# Designing a minibinder against sirohydrochlorin cobaltochelatase

The target is sirohydrochlorin cobaltochelatase from Acidobacteriota, possibly a single domain of it.

Target sequence: MSVKTAIIVFAHGSSVESANEAVRSVTAAVAQSGGFGLVETAFLELASPDLPEAVARVAGKGAVHVIVAPYFLTLGIHLQRDLPRIIADILRRHPGLRIEVTEPLDGHPALRDIVLDRVKKALEC

Starting binder: SEELRKEIEELREDLEFFAEFMEELRRDGSSPAGESAYRYAEQTYEEFREELEALEEKLKEAQ

Co-folded model of the target and the binder:
């Protein structure tokens, strides 16, 4: 295994499995389009793996650097405070690991373009 | 303001958590990974301190 950086797409999780599979499809697309060799999907709740398990998986495959990409529009007040605690606990278990967290999706101009595209298609006859 | 007081207390608990985590990392000695974890904890702590100060000011104005 030559890749030292892993990407984890981190979503809320749902009891509706098609929603969880949709997130896994995003992860696969990110891996393919971005050329990332080591990727996982993780869920806050209601689906596996959770974030600690996903990190353990990629660390077990040789990752020394993990980038967590929150697949949330926003983290919300509770997760803004809870996610750093979860990460600190992970770092205690993986002292040789570096973890970075990207911003959630909100504020990215692509979201406006996606919404506009959906609206334009609805307006077509 | 009862909800604001609850947020302040939770944030103080989070600050204590990260203060203890930084202390653990300091005792474990220095390594590249340990330094990275310490910087993460330190940055998180400072962000939470800033948020706490803002919430405390809001509580003061609500009283």
């Amino acid at each position: 295994m030559s890749v030292k950086t892993a990407i984890i797409v981190f979503a809320h999780g749902s009891s509706v499995e098609s929603a969880n599979e949709a997130v896994r499809s995003v992860t696969a697309a990110v891996a393919q389009s971005g050329g990332f060799g080591l990727v996982e999907t993780a869920f806050l709740e209601l689906a596996s793996p959770d974030l600690p398990e996903a990190v353990a998986r990629v660390a077990g495959k040789g990752a020394v650097h993990v980038i967590v990409a929150p697949y949330f529009l926003t983290l919300g007040i509770h997760l803004q405070r809870d996610l750093p605690r979860i990460i600190a606990d992970i770092l205690r278990r993986h002292p040789g690991l570096r973890i970075e967290v990207t911003e959630p999706l909100d504020g990215h101009p692509a979201l406006r373009d996606i919404v506009l595209d959906r609206v334009k298609k609805a307006l077509e006859c | 303001s009862e909800e604001l007081r609850k947020e302040i207390e939770e944030l103080r608990e989070d600050l204590e958590f990260f203060a203890e985590f930084m202390e653990e990392l300091r005792r474990d000695g220095s390594s590249p990974a340990g330094e990275s974890a310490y910087r993460y904890a330190e940055q998180t702590y400072e962000e939470f301190r800033e948020e706490l100060e803002a919430l405390e000011e809001k509580l003061k104005e609500a009283q």

Every structure and outcome here is a computed prediction, not a laboratory measurement.

## Variant 1

Problem. The reference, meaning the best design so far, is initially the starting binder, which has no reliable pose or contacts. F18H+A33I changes its first helix and its loop. Is this predicted to help or hurt?

Solution. It hurts, and the reference stays. The variant also lacks a reliable pose, so contacts offer no explanation.

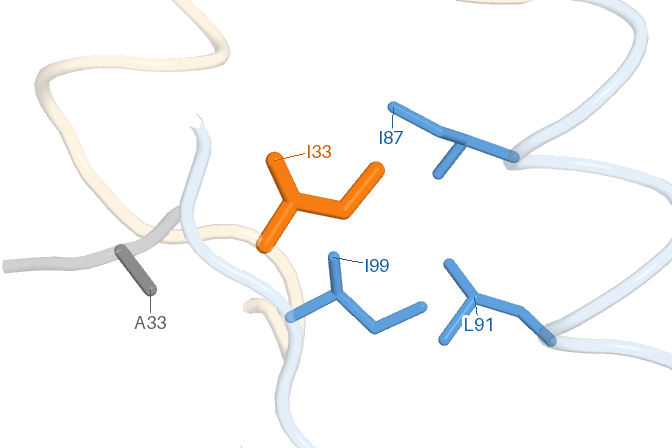
A33I near target Ile87, Leu91 and Ile99, with the old side chain gray, the new one orange and the target blue. Only one of the repeated predictions is pictured each time, with dashes for its possible hydrogen bonds; a bond that most other predictions lack is treated as absent in the text.

## Variant 2

Problem. F18H alone changes the first helix, where Phe18 has no established contacts. True or false: this variant is predicted to bind less tightly than the reference.

Solution. True, predicted binding is weaker, and the swap is dropped. The pose remains uncertain, but the position may prefer hydrophobic phenylalanine to the more polar histidine.

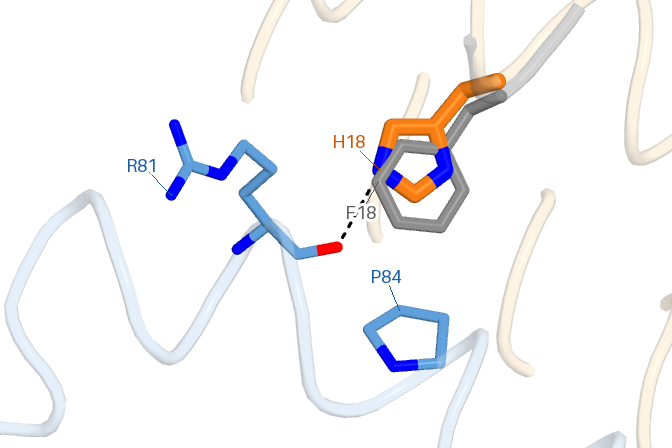
F18H near target Arg81 and Pro84.

## Variant 3

Problem. S31A+Y40F changes the loop and second helix, where contacts are still unknown. I am deciding whether to order it. Is it expected to bind better or worse?

Solution. Better; predicted binding improves, and this becomes the reference. Binder Phe40 packs against target Pro84, Ile87 and Leu91, while Ala31 makes no consistent contact. Losing tyrosine's hydroxyl plausibly suits that nonpolar patch, though neither swap is tested alone.

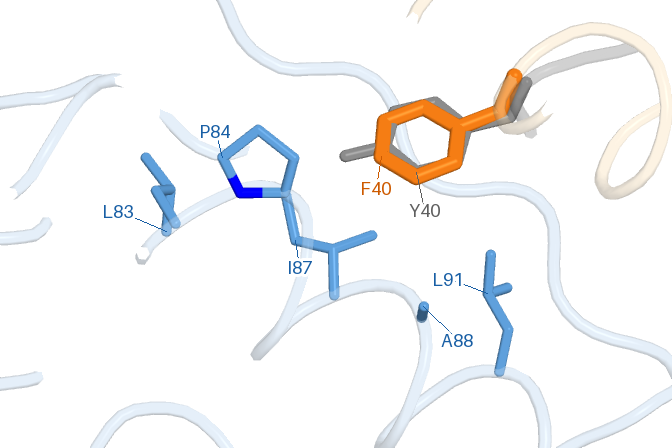
Y40F with target Leu83, Pro84, Ile87, Ala88 and Leu91.

## Variant 4

Problem. Binder Ala33, in the loop, grazes target Pro95 and Gly96, and Ala37, in the second helix, rests on target Leu91. My budget covers only predicted improvements. Does A33R+A37V qualify?

Solution. It qualifies; predicted binding rises, and both swaps are kept. Binder Arg33 hydrogen-bonds to the target's Leu97 backbone and lies against its Arg98. Binder Val37 meets target Ile87, Ile99 and Glu100, perhaps filling space between helix and strand.

The pose also shifts. Target Arg81 trades its salt bridge with binder Glu7 for one with Asp14 and loses its packing with Leu11, while binder Phe17 moves from target Arg92 to Pro84. The gain may reflect this whole rearrangement.

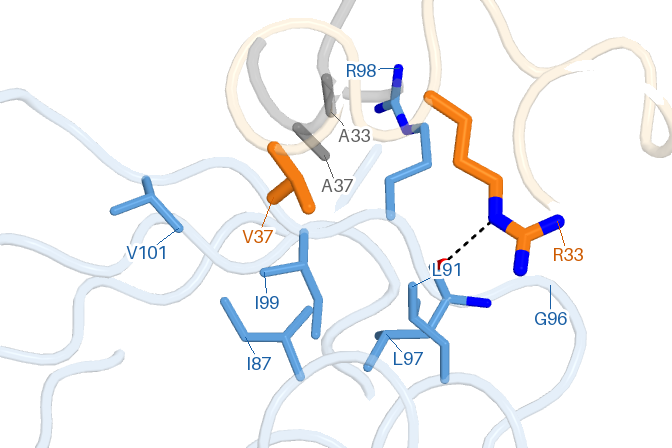
A33R+A37V with target Ile87, Leu91, Leu97, Arg98 and Ile99.

## Variant 5

Problem. Binder Ser36, in the second helix, makes hydrogen bonds to target Glu100, one through backbone, and another to the backbone of target Val101. Would you kindly tell me whether S36G is predicted to bind more tightly or more loosely?

Solution. Far more loosely in the prediction, so serine stays. Glycine only brushes those two residues. The lost hydrogen bonds probably matter, and glycine's flexibility may also weaken the helix.

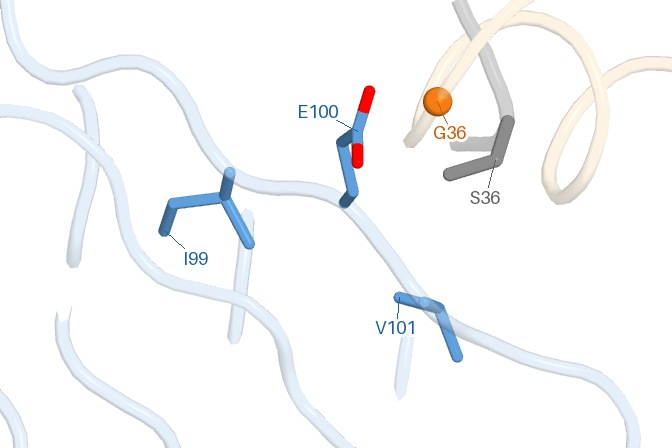
S36G beside target Ile99, Glu100 and Val101.

## Variant 6

Problem. Binder Leu11, in the first helix, just reaches target Arg81. Is predicted binding tighter or looser after L11F?

Solution. Tighter, giving a new reference. Phe11 packs against target Ile77. The larger ring apparently reaches a hydrophobic partner that leucine misses.

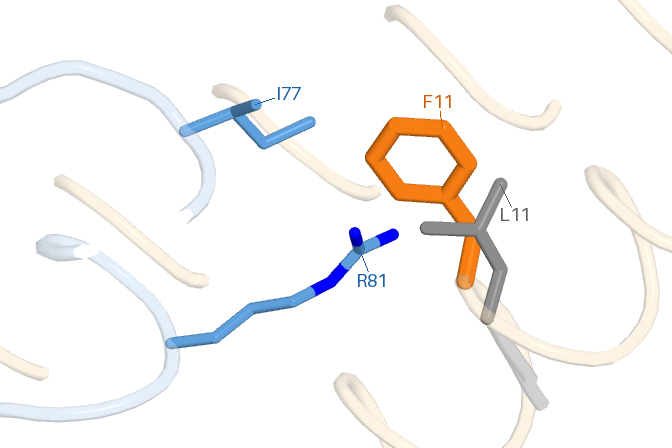
L11F with target Ile77 and Arg81.

## Variant 7

Problem. In the first helix, binder Asp14 forms salt bridges with target Arg81 and Arg85, and Phe18 sits against target Pro84. Is D14Q+F18T predicted to help or hurt?

Solution. It hurts badly and is discarded. No reliable pose remains. Glutamine removes the charge that complements two arginines, and threonine removes a broad ring. Either loss could be responsible.

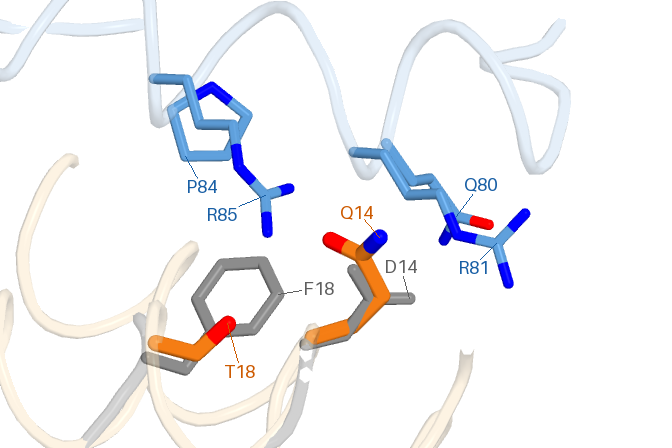
D14Q+F18T near target Gln80, Arg81, Pro84 and Arg85.

## Variant 8

Problem. Binder Gly34, in the loop, has no consistent contact, and Thr44, in the second helix, grazes target Gln80. True or false: G34Q+T44I is predicted to bind less tightly than the reference.

Solution. False; predicted binding is tighter, and both swaps carry forward. Binder Gln34 lies against target Leu91 and hydrogen-bonds to the backbone of target Leu97 and Ile99. Binder Ile44 packs on target Gln80. An amide suits exposed backbone and isoleucine adds nonpolar surface, so both may contribute.

These gains seem to outweigh two losses: binder Phe21 leaves target Pro84, and binder Ser36 now packs against target Glu100 without hydrogen-bonding to it.

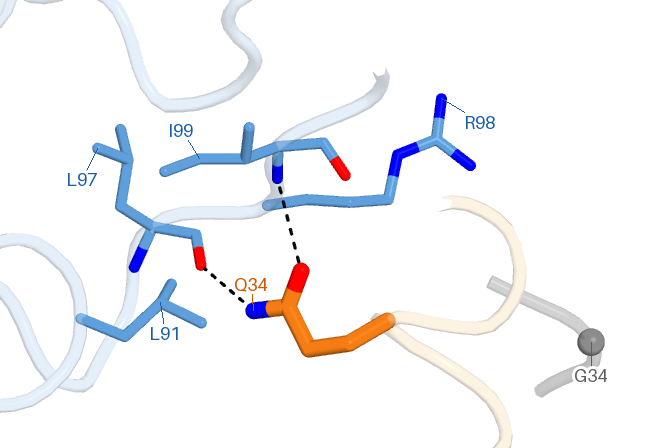
G34Q with target Leu91, Leu97, Arg98 and Ile99.

## Variant 9

Problem. Binder Ser36 touches target Glu100 and still hydrogen-bonds to the target's Val101 backbone. Glu50, farther along the second helix, has no regular partner. Before I order S36G+E50A, is it expected to bind better or worse?

Solution. Worse; predicted binding drops, so the reference stands. Neither new residue holds a contact, although binder Arg33 regains a hydrogen bond to the target's Leu97 backbone. Given variant 5, losing serine is the likelier cause.

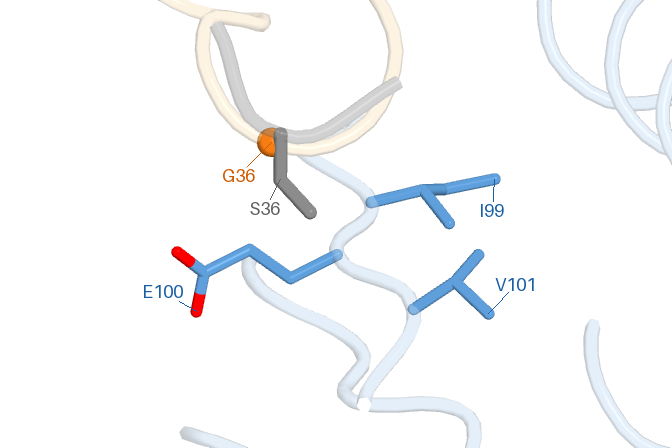
S36G near target Ile99, Glu100 and Val101.

## Variant 10

Problem. Binder Glu10, in the first helix, forms a salt bridge with target Arg81. Loop residue Arg33 lies against target Arg98, and Glu47, in the second helix, hydrogen-bonds to target Gln80. If I can fund only predicted gains, does E10Q+R33L+E47H qualify?

Solution. It does; predicted binding goes up, and all three swaps are adopted. Binder Gln10 packs against target Arg81 without the salt bridge, Leu33 keeps the contact with target Arg98, and His47 keeps the bond to target Gln80. Leucine may relieve repulsion between two arginines, but the contacts do not single out a cause.

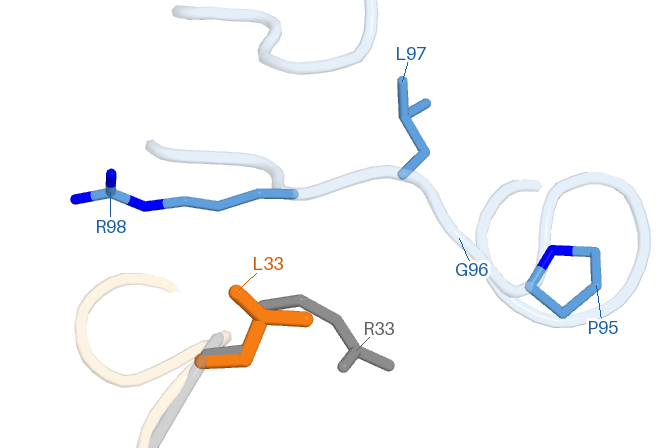
R33L with target Pro95, Gly96, Leu97 and Arg98.

## Variant 11

Problem. In the second helix, binder Ser36 contacts target Glu100 and Val101, and His47 hydrogen-bonds to target Gln80. Could you please say whether S36G+H47E is predicted to bind more tightly or more loosely?

Solution. More loosely, by prediction, and it is set aside. Binder Glu47 preserves the bond to target Gln80, whereas Gly36 loses its contacts. This again points to serine, without excluding a cost at position 47.

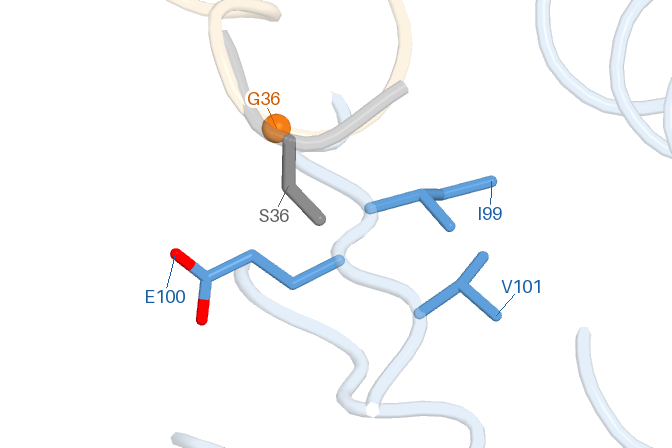
S36G alongside target Ile99, Glu100 and Val101.

## Variant 12

Problem. Binder Ser30, in the loop, makes no lasting contact. Is predicted binding tighter or looser after S30Q?

Solution. Neither, really, so the reference is unchanged. Glutamine finds no partner either, which probably explains the indifference.

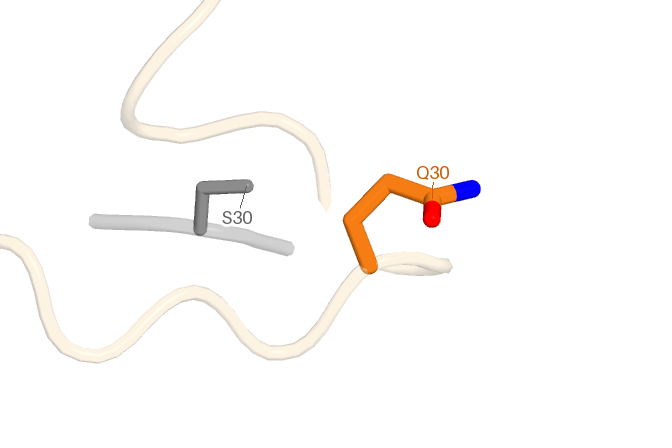
S30Q, with no target residue near enough to draw.

## Variant 13

Problem. The binder's loop residue Gln34 touches target Leu91 and bonds to the backbone of target Leu97 and Ile99. Its Phe48, in the second helix, covers target Ile77, Gln80 and Arg81. Is Q34D+F48V predicted to help or hurt?

Solution. It hurts greatly and is rejected. The binder no longer has a dependable pose. Aspartate is shorter than glutamine and cannot donate its hydrogen bonds, while valine offers much less surface than phenylalanine. Both are plausible causes.

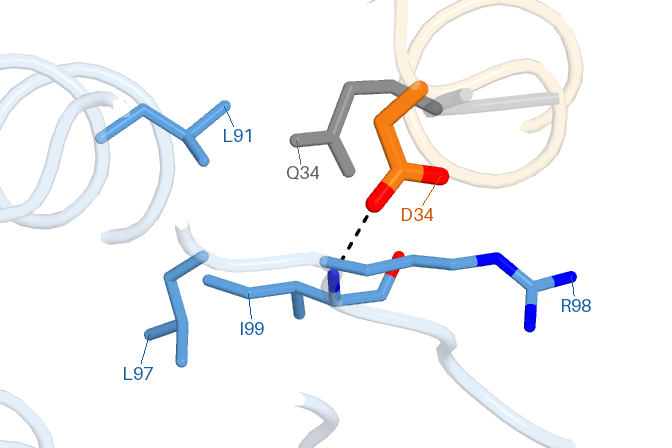
Q34D near target Leu91, Leu97, Arg98 and Ile99.

## Variant 14

Problem. Binder Phe21, in the first helix, packs against target Ala88 and Leu91. Its loop residue Leu33 meets target Arg98, and its Ile44, in the second helix, meets target Gln80 and Pro84. True or false: F21Y+L33Y+I44A is predicted to bind less tightly.

Solution. True, predicted binding weakens, and none of the swaps is kept. Binder Tyr21 retains only target Ala88, Tyr33 scarcely reaches target Arg98, and Ala44 just skims target Gln80. Binder Phe17 also loses target Ala88. Thinner packing at several places probably adds up.

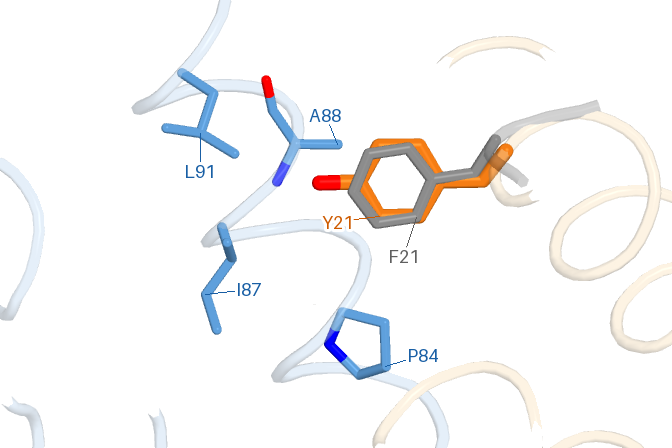
F21Y with target Pro84, Ile87, Ala88 and Leu91.

## Variant 15

Problem. Binder Tyr38 and Gln43, both in the second helix, have no consistent target contacts. I am considering ordering Y38I+Q43K. Is it expected to bind better or worse?

Solution. Worse; predicted binding falls, and the reference holds. Binder Lys43 gains a salt bridge with target Glu103, but Ile38 finds no partner and binder Phe17 loses target Ala88. The new contacts do not explain the drop.

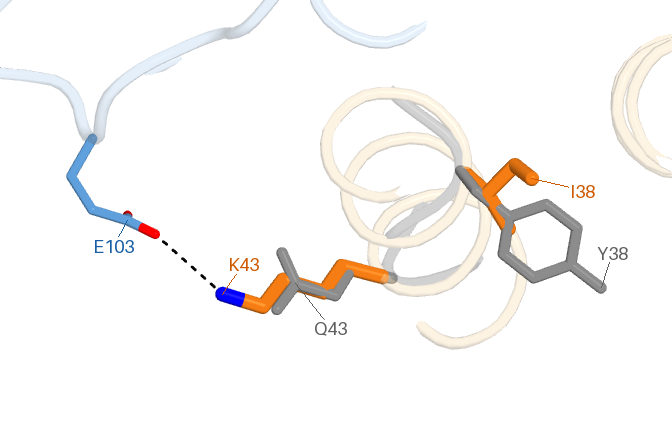
Y38I+Q43K with target Glu103.

## Variant 16

Problem. Q43K alone replaces that same unengaged glutamine in the second helix. On a budget reserved for predicted improvements, does it qualify?

Solution. It does not; predicted binding is flat, so glutamine stays. The salt bridge to target Glu103 forms again, but may barely repay the cost of displacing water. The previous loss therefore seems to involve Y38I, perhaps through the binder's own packing.

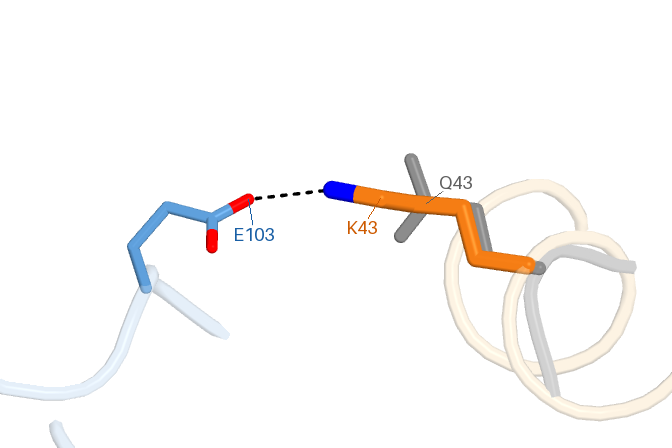
Q43K with target Glu103.

## Variant 17

Problem. Neither binder Ser30, in the loop, nor Glu61, near the end of the second helix, steadily touches the target. Would you kindly say whether S30Q+E61A is predicted to bind more tightly or more loosely?

Solution. Neither; it is predicted to bind about as well and is not adopted. Both positions stay out of contact. Binder Pro32 newly touches target Gly96 and Arg98, with no evident benefit.

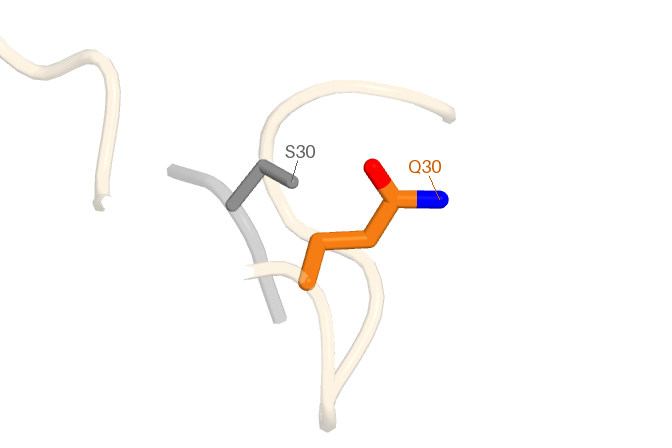
S30Q, with no target residue within drawing range.

## Variant 18

Problem. Binder Phe17, in the first helix, spans target Pro84, Arg85 and Ala88. Its Ser36, in the second, contacts target Glu100 and the Val101 backbone. Is predicted binding tighter or looser after F17L+S36R?

Solution. Much looser, so the reference remains. The pose becomes unreliable. Leucine may cover too little of the target helix, and arginine may be too bulky for serine's place, despite the nearby glutamate.

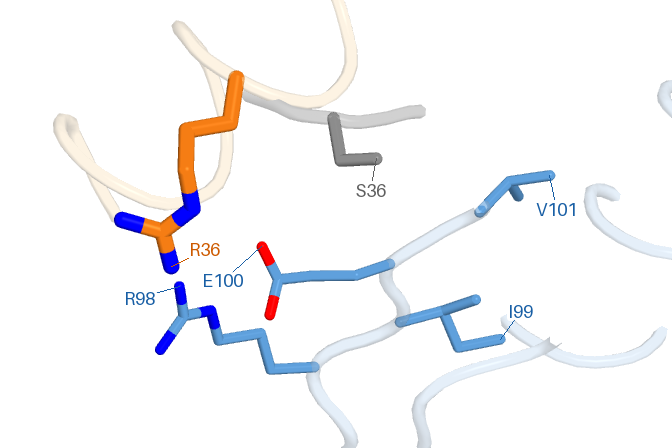
S36R near target Arg98, Ile99, Glu100 and Val101.

## Variant 19

Problem. Binder Phe17 lies across target Pro84, Arg85 and Ala88, and Ile44, on the other helix, packs against target Gln80 and Pro84. Is F17L+I44L predicted to help or hurt?

Solution. It hurts severely and is not kept. Again no trustworthy pose emerges. F17L is the common suspect in this and the previous variant, but it is never tested alone, and leucine's different branching may also fit position 44 poorly.

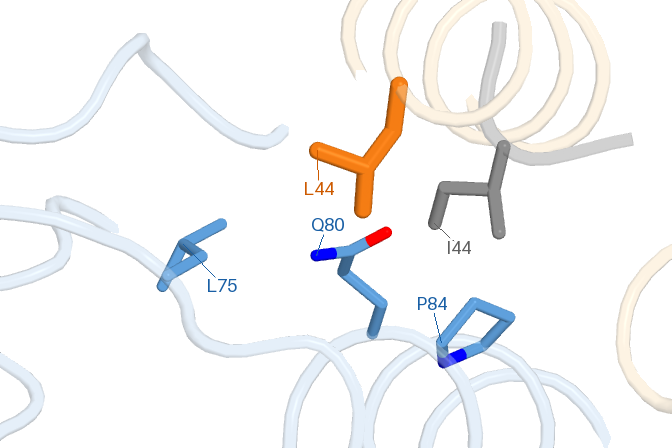
I44L near target Leu75, Gln80 and Pro84.

## What the predictions favor

The best design is variant 10, which has a confidently modelled interface and is predicted to bind far better than the start.

Final binder: SEELRKEIEQFREDLEFFAEFMEELRRDGSAPLQESVYRFAEQIYEHFREELEALEEKLKEAQ

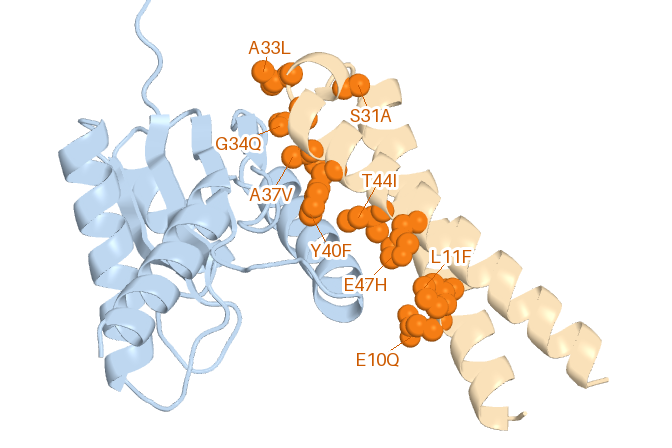
The final complex, with the target pale blue, the binder pale orange and side chains that differ from the start as orange spheres.

The predictions favor broad hydrophobic coverage of the target's helical face. Binder Phe11 and Phe48 cover target Ile77, while Phe17, Phe18, Phe40 and Ile44 surround target Pro84. Binder Phe21 meets target Ala88 and Leu91, and Val37 meets target Ile87 and Ile99. Binder Phe40 also reaches target Leu75, Leu83 and Val101.

Polar groups are favored where they have specific partners: an acid at binder position 14 for target Arg81 and Arg85, glutamine at 34 and a small hydroxyl at 36 for the backbone along the target's strand, and a hydrogen-bonding residue at 47 for target Gln80. Neutral side chains at binder positions 10 and 33 suffice against target Arg81 and Arg98.

The clearest swap to avoid is glycine at binder position 36. Shrinking the contacting phenylalanines or Ile44, or replacing Asp14, Gln34 or Tyr38, also looks risky, though that evidence comes mostly from combined swaps. Changing binder positions 30 and 61, or adding a salt bridge from position 43, brings no predicted gain.